The target is an Imm6 family immunity protein from Bacillus haynesii.

Target sequence: MDNIFLDNLKDEVKVGFVLTVAERVFSVISKDDERYPEGREALNKSWLWVESYAVTGDDLYELIDDNADFTGISEFAEEEEDLNIARLWSLLVDAVAYTSWEAYKKRKSKIFTTSVRGY

Starting minibinder: MDIREIILFEMVLLLPIMASIFDDDDDDDDDDDDDIERRMKKFLRRRIPRLLENLQELMREAAA

Predicted structure:
């Protein structure tokens, strides 16, 4: 796939490509890992945005929020002692963060369009 | 997982994150819901240097 192709694609397609990469990364994480369900949830919610906008950027950001509170998959990346596994969790964090940002910006654009119509 | 795949994944994330942040770095976020936007931007801005460092290290490992 060429970079020109990615530059001309809709935001949802770009996010879908990133999430496909994230799924490859997540496949290395053992299904027996205690943290697997939270990683699976983060990716599933990210895909819900791509498919139907059923979640918001705010919802996705809460999955990785590091504002004075170590929660979600960001905590897994920070606490992991095996550098290779920590990098995998870190990549998942970045993928979800990107999705949350794109989702937020897309919703902000839609709100602007709706405001023009709705008074 | 192959180190070259990891390098590709880092680059795949880095480019769109940088493009999105720099395109919107002078936004007037005066709307009431903008507190989360500021936190998202700070979070992503923190990730960029970490991604660059990780990418540089992985490229060194791949070259060795």
């Amino acid at each position: 796939m060429d970079n020109i192709f990615l530059d001309n694609l809709k935001d949802e397609v770009k996010v879908g490509f990133v999430l496909t990469v994230a799924e490859r990364v997540f496949s290395v994480i053992s299904k027996d890992d205690e943290r697997y369900p939270e990683g699976r949830e983060a990716l599933n919610k990210s895909w819900l945005w791509v498919e139907s906008y059923a979640v918001t950027g705010d919802d996705l950001y809460e999955l990785i929020d590091d504002n004075a509170d170590f929660t979600g998959i960001s905590e897994f990346a920070e606490e992991e002692e095996d550098l290779n596994i920590a990098r995998l969790w870190s990549l998942l964090v970045d993928a979800v963060a990107y999705t949350s940002w794109e989702a937020y910006k897309k919703r902000k654009s839609k709100i602007f369009t709706t405001s023009v119509r709705g008074y | 997982m192959d180190i070259r795949e990891i390098i590709l994944f880092e680059m795949v994330l880095l480019l769109p994150i940088m493009a999105s942040i720099f395109d919107d770095d002078d936004d007037d976020d005066d709307d009431d819901d903008d507190d989360i936007e500021r936190r998202m931007k700070k979070f992503l801005r923190r990730r960029i240097p970490r991604l660059l460092e990780n990418l540089q290290e992985l490229m060194r490992e791949a070259a060795a």

All structures and effects on binding described here were computed, and none was measured.

The first mutant combined E5→Y and R39→G. Binder E5 had formed a salt bridge with target R24, while R39 lay against target Y61 and N67, with a backbone hydrogen bond to Y61. Predicted binding was much weaker, and no reliable pose emerged. Glycine removes the side chain and tends to loosen helices, a plausible cost on top of giving up the salt bridge.

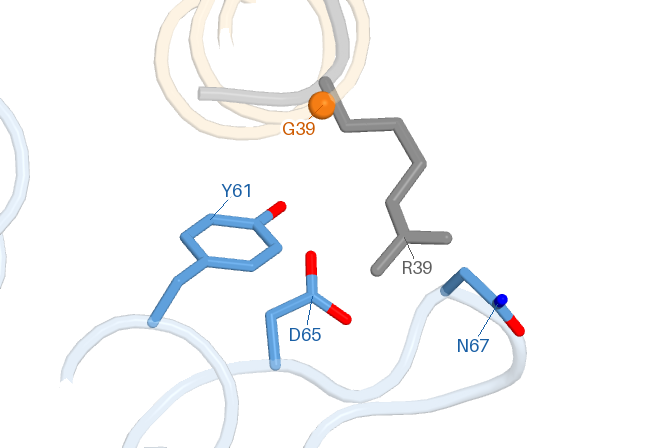
R39→G near target Y61, D65 and N67, with the old side chain in gray, the new residue in orange and target residues in blue. These views use one predicted model apiece and draw its polar contacts as dashes; the discussion ignores those that don't recur across predictions.

The starting design remained the template for E5→L, V12→S and R46→K. E5 had paired with target R24, V12 touched target F17, and R46 had no consistent partner. Predicted binding was essentially unchanged. L5 and S12 made no lasting contact, and K46 only grazed target F70. The binder shifted, bringing its I7 against target R87, which may have offset the losses. The edits were not kept.

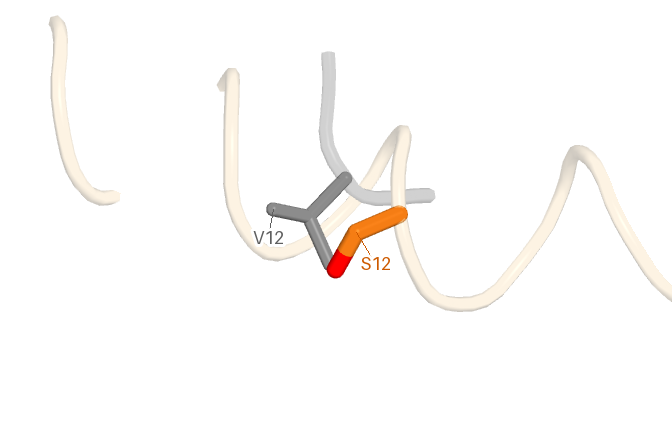
V12→S, with the old binder overlaid on the new pose and no target residue near enough to draw.

Next came I36→L, E37→D, R47→L and E61→N, all in helix 2. I36 had rested on target D58, Y61 and Y104, and E37 on target W101 and Y104, with a salt bridge to K108. R47 bonded to target S90 and D94, and E61 paired with target R87. The mutant was a far poorer predicted binder and could not be placed with confidence. Disturbing several charge pairs at once probably cost too much.

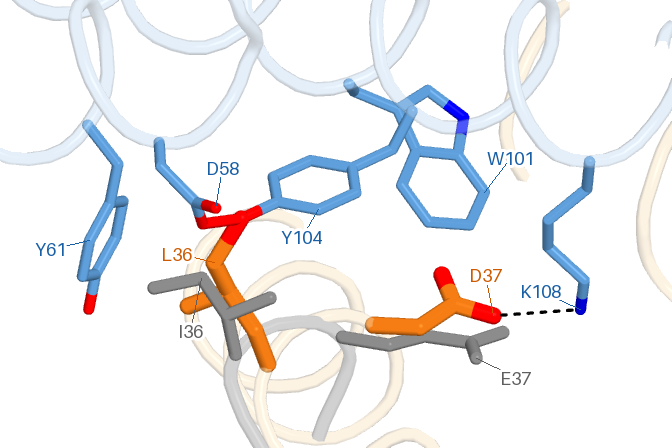
I36→L and E37→D beside target D58, Y61, W101, Y104 and K108.

Another mutant carried E5→Q, F9→E, R39→W and M40→V. On the target, E5 had reached R24, F9 covered V21, R24 and V25, R39 met Y61 and N67, and M40 sat among G57, Y61, W101 and Y104. The set was expected to reduce affinity, and its pose was uncertain. Glutamate is likely a poor match for the target's valines, and valine may be too short to fill in for M40.

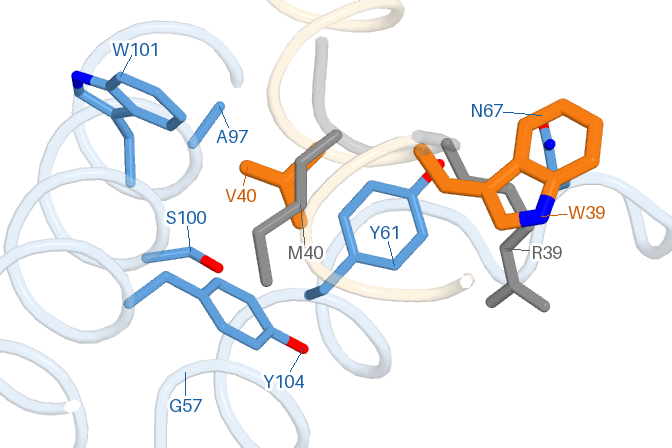
M40→V and R39→W among target residues including Y61, N67, W101 and Y104.

E10→L, D24→N, E37→D and R46→K followed. E10 had touched target L91, D24 target W101, and E37 target W101, Y104 and K108, while R46 was unengaged. This mutant was predicted to bind much worse, leaving no trustworthy structure. E37→D had now appeared in two large losses, hinting that aspartate lacks the reach needed there, though it was never tested alone.

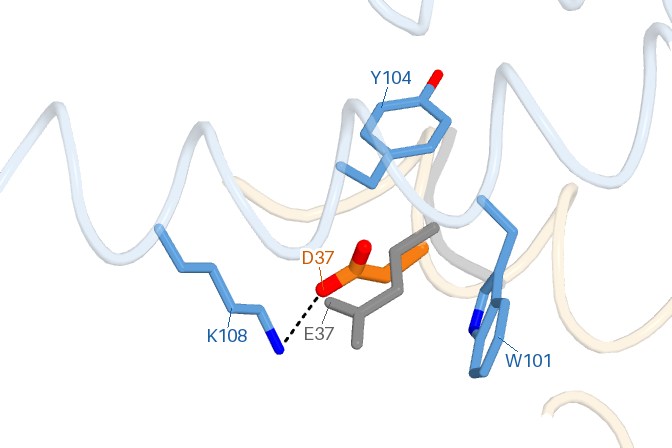
E37→D next to target W101, Y104 and K108.

The next set was M1→F, E10→L, L13→I and K41→W. M1 had contacted target V25 and V28, E10 target L91, L13 target V18, L91 and A95, and K41 target W101. The edits were predicted to diminish binding sharply, with no dependable pose. Branched isoleucine or the bulky aromatics might have fitted badly, and E10→L, shared with the previous mutant, was also a suspect.

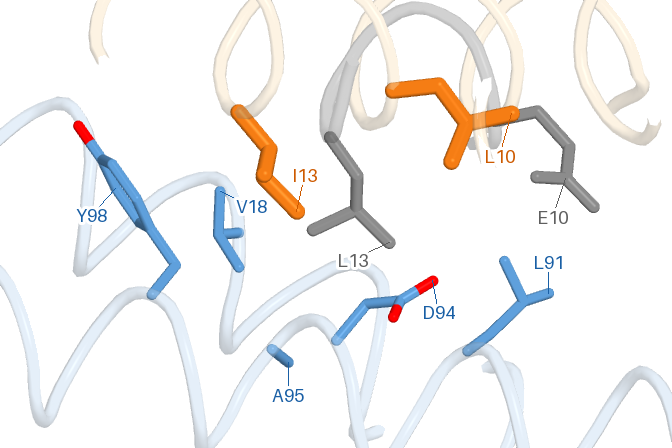
L13→I and E10→L near target V18, L91, D94, A95 and Y98.

D34→N, I36→L and R46→K were then combined. Loop residue D34 had hydrogen bonded to target Y104, I36 touched target D58, Y61 and Y104, and R46 had no regular contact. Predicted binding stayed about level, so the template was retained. N34 and K46 were unengaged, and L36 kept only target D58. The pose moved, with binder I3 and I6 replacing M1 on target V28, perhaps in compensation.

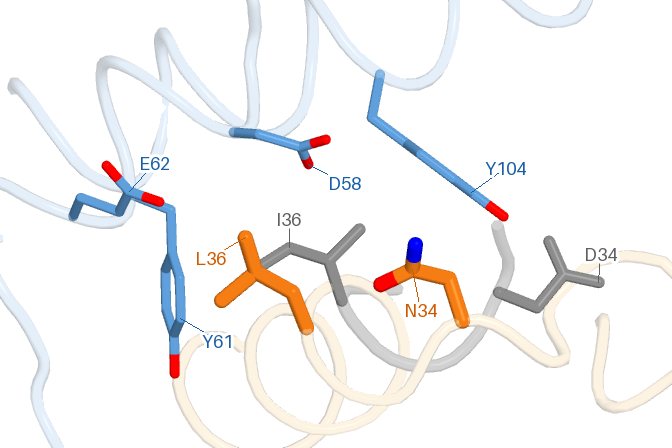
I36→L and D34→N with target D58, Y61, E62 and Y104.

E5→M and I36→V again altered the partner of target R24 and the residue lying on target D58, Y61 and Y104. Expected affinity hardly changed, and neither edit was carried forward. M5 found no stable partner and V36 just brushed target D58, while a shift brought binder I3 and I7 onto target N84. The original contacts of E5 and I36 therefore looked replaceable.

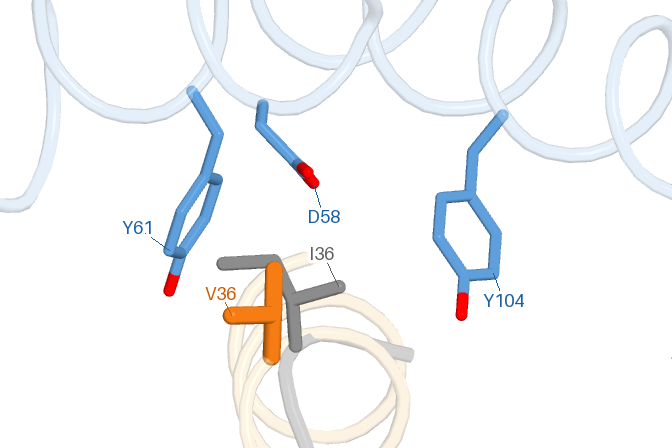
I36→V beside target D58, Y61 and Y104.

The following mutant had L13→H, P16→F and L44→I. L13 had nestled against target V18, L91 and A95, P16 against target Y98, and L44 against target A97 and W101. It was a poorer predicted binder, without a convincing pose. A polar histidine on a hydrophobic patch is one likely cause, although the other edits also reshaped contacting side chains.

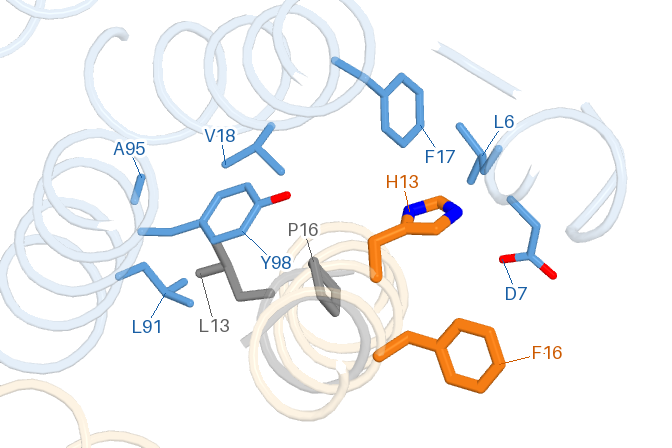
L13→H and P16→F overlaid on the template's pose, near target residues including F17, V18, L91 and Y98.

F9→M, E10→S, M11→Q and D32→G came next. F9 had covered target V21, R24 and V25, and E10 touched target L91, whereas M11 and loop residue D32 had no persistent contacts. Predicted binding was stronger, and this mutant became the template. M9 stayed on both valines, S10 skimmed target L91, and Q11 and G32 remained free. Binder L13 traded target A95 for V21, and binder P16 and I17 gained target V18 and D94, respectively. Slimmer side chains at 9 and 10 may have let helix 1 settle more closely, but no edit was isolated.

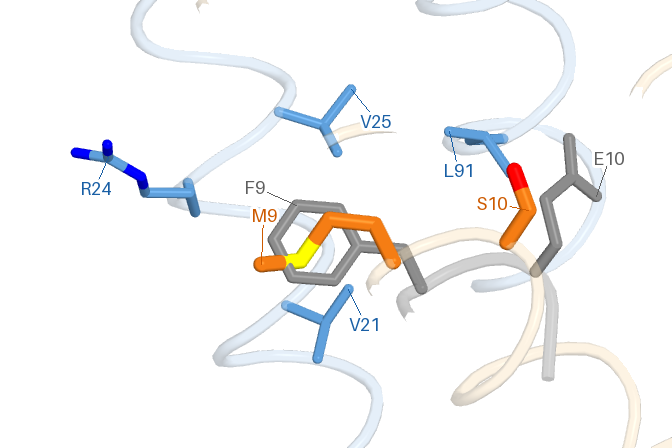
F9→M and E10→S facing target V21, R24, V25 and L91.

That template received I17→V, I36→E and E37→M. I17 had lain on target D94 and Y98, and I36 on target D58 and Y61. E37 had leaned on target W101 and Y104, hydrogen bonding to Y104 and pairing with K108. The combination was predicted to boost binding and was carried forward. V17 now met target F17, V18 and Y98, E36 met target Y104, and M37 stretched along target W101, Y104 and K108. The pose shifted, releasing binder M1 and seating I3 on target V28, N84 and L88. Methionine plausibly preserved glutamate's reach while suiting the aromatic rings better, though the other edits may have mattered as much.

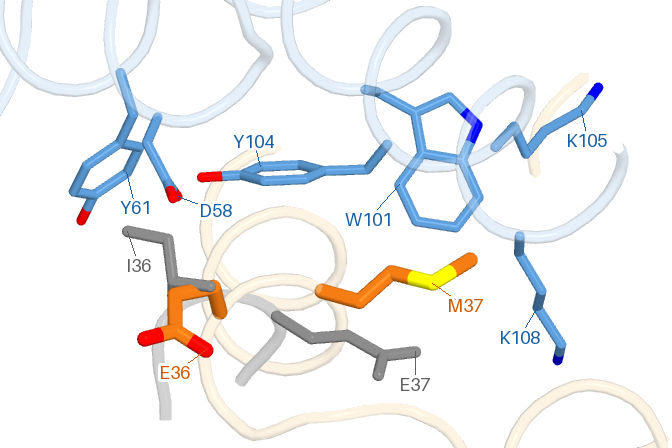
E37→M and I36→E with target D58, Y61, W101, Y104, K105 and K108.

Q11→D and M37→R were tried on the new template, where Q11 had come to rest on target L91 and M37 lay along target W101, Y104 and K108. Predicted binding was far weaker. D11 scarcely reached L91. R37 still touched both rings but put a positive charge near target K108, and the salt bridges from binder D33 to target K108 and binder E61 to target R87 disappeared. Repulsion is a reasonable explanation, possibly compounded by aspartate's poor fit in a helix and beside a leucine.

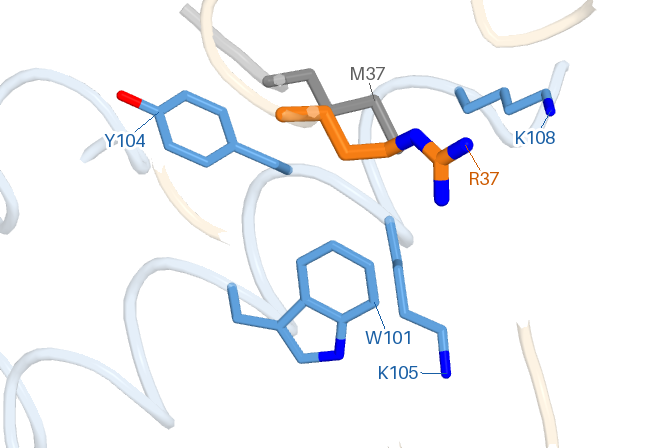
M37→R near target W101, Y104, K105 and K108.

D31→G and E57→Q changed a loop residue that grazed target K108 and a helix 2 residue salt bridged to target R87. The mutant was predicted to bind about as well as the template and was not adopted. G31 had no regular partner, and Q57 only brushed target L83 and R87. That salt bridge seemed dispensable, perhaps because binder E61 also paired with R87.

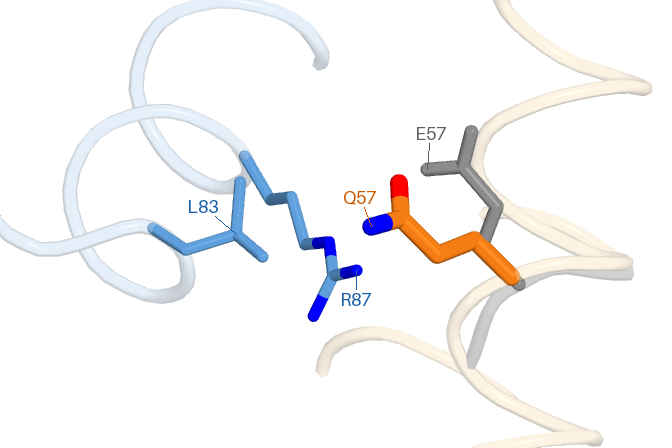
E57→Q beside target L83 and R87.

Then came I6→D, M18→S and L58→I, at residues that had rested on target V28, D94 and R87, respectively. These edits were expected to reduce affinity greatly, and the binder's placement became unreliable. Putting aspartate against a valine was the most obvious chemical mismatch, but serine may also have fallen short of the surface M18 covered.

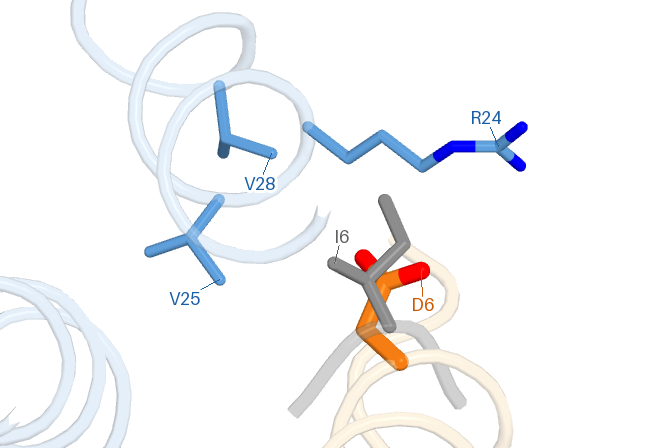
I6→D overlaid on the template's pose, with target R24, V25 and V28.

D33→L was paired with L58→V. Loop residue D33 had formed a salt bridge with target K108, and L58 lay against target R87. This was a better predicted binder and became the template. L33 made only glancing contact with K108, V58 stayed on R87, and binder G32 gained a backbone hydrogen bond to K108. The loop may have found a more favorable way to hold that lysine, although the valine's share cannot be separated.

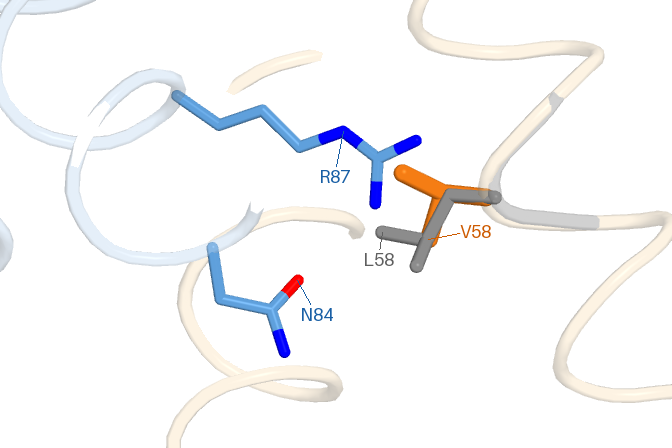
L58→V near target N84 and R87.

I3→L and L51→T followed. I3 had sat among target V28, N84 and L88, while L51 lightly touched target L91 and D94. Predicted binding was about the same, and the template stood. L3 kept N84 and L88 but lost V28, and T51 hydrogen bonded to D94. The changes may have cancelled out, or each may have mattered little.

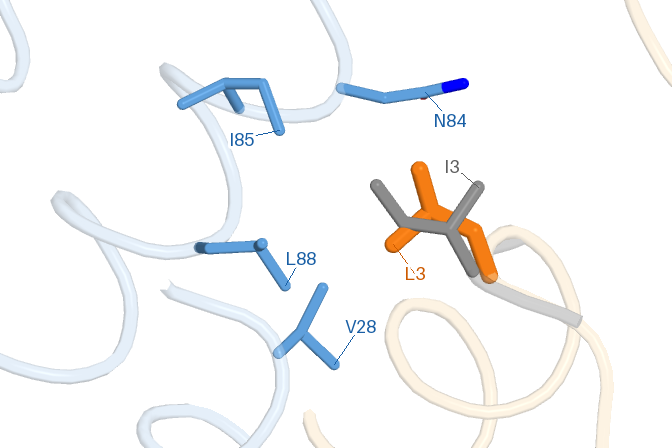
I3→L with target V28, N84, I85 and L88.

The best design overall carried F9→M, E10→S, M11→Q, I17→V, D32→G, D33→L, I36→E, E37→M and L58→V. It had a confidently modelled interface and was predicted to bind far better than the starting design.

Final sequence: MDIREIILMSQVLLLPVMASIFDDDDDDDDDGLDDEMRRMKKFLRRRIPRLLENLQEVMREAAA

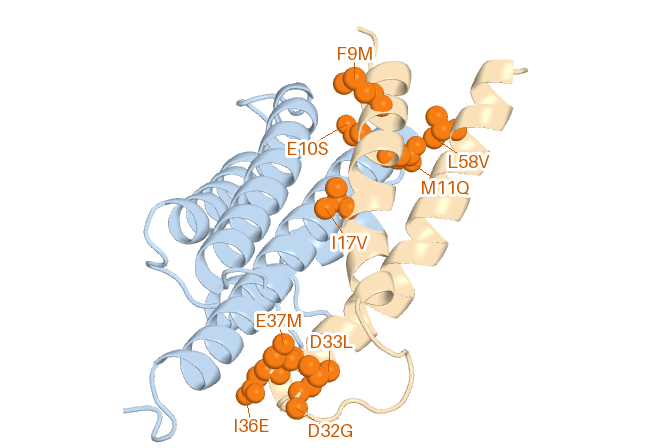
The final complex, with the target in pale blue, the binder in pale orange and side chains that differ from the start as orange spheres.

For this target, the predictions favor a largely hydrophobic face on helix 1. Binder I3, I6 and I7 covered the region around target V25, V28 and L88, while binder L13, L14, V17 and I21 covered target F17, V18, V21, Y98 and W101. On helix 2, they favor long, uncharged side chains at 37 and 40 against target W101 and Y104, with binder F43 and L44 around target A97. Polar contacts completed the interface, with binder R47 on target S90 and D94, an acidic residue near target R87, and the loop backbone at target K108. Binder positions 5, 36, 46 and 57 tolerated some change.

The predictions argue against charged or polar replacements at binder positions 6 and 13, glutamate at 9, leucine at 10, and either a short acid or a positive charge at 37. They also disfavor disturbing several helix 2 salt bridges together. Every mutant combined edits, so these preferences for individual positions remain inferences.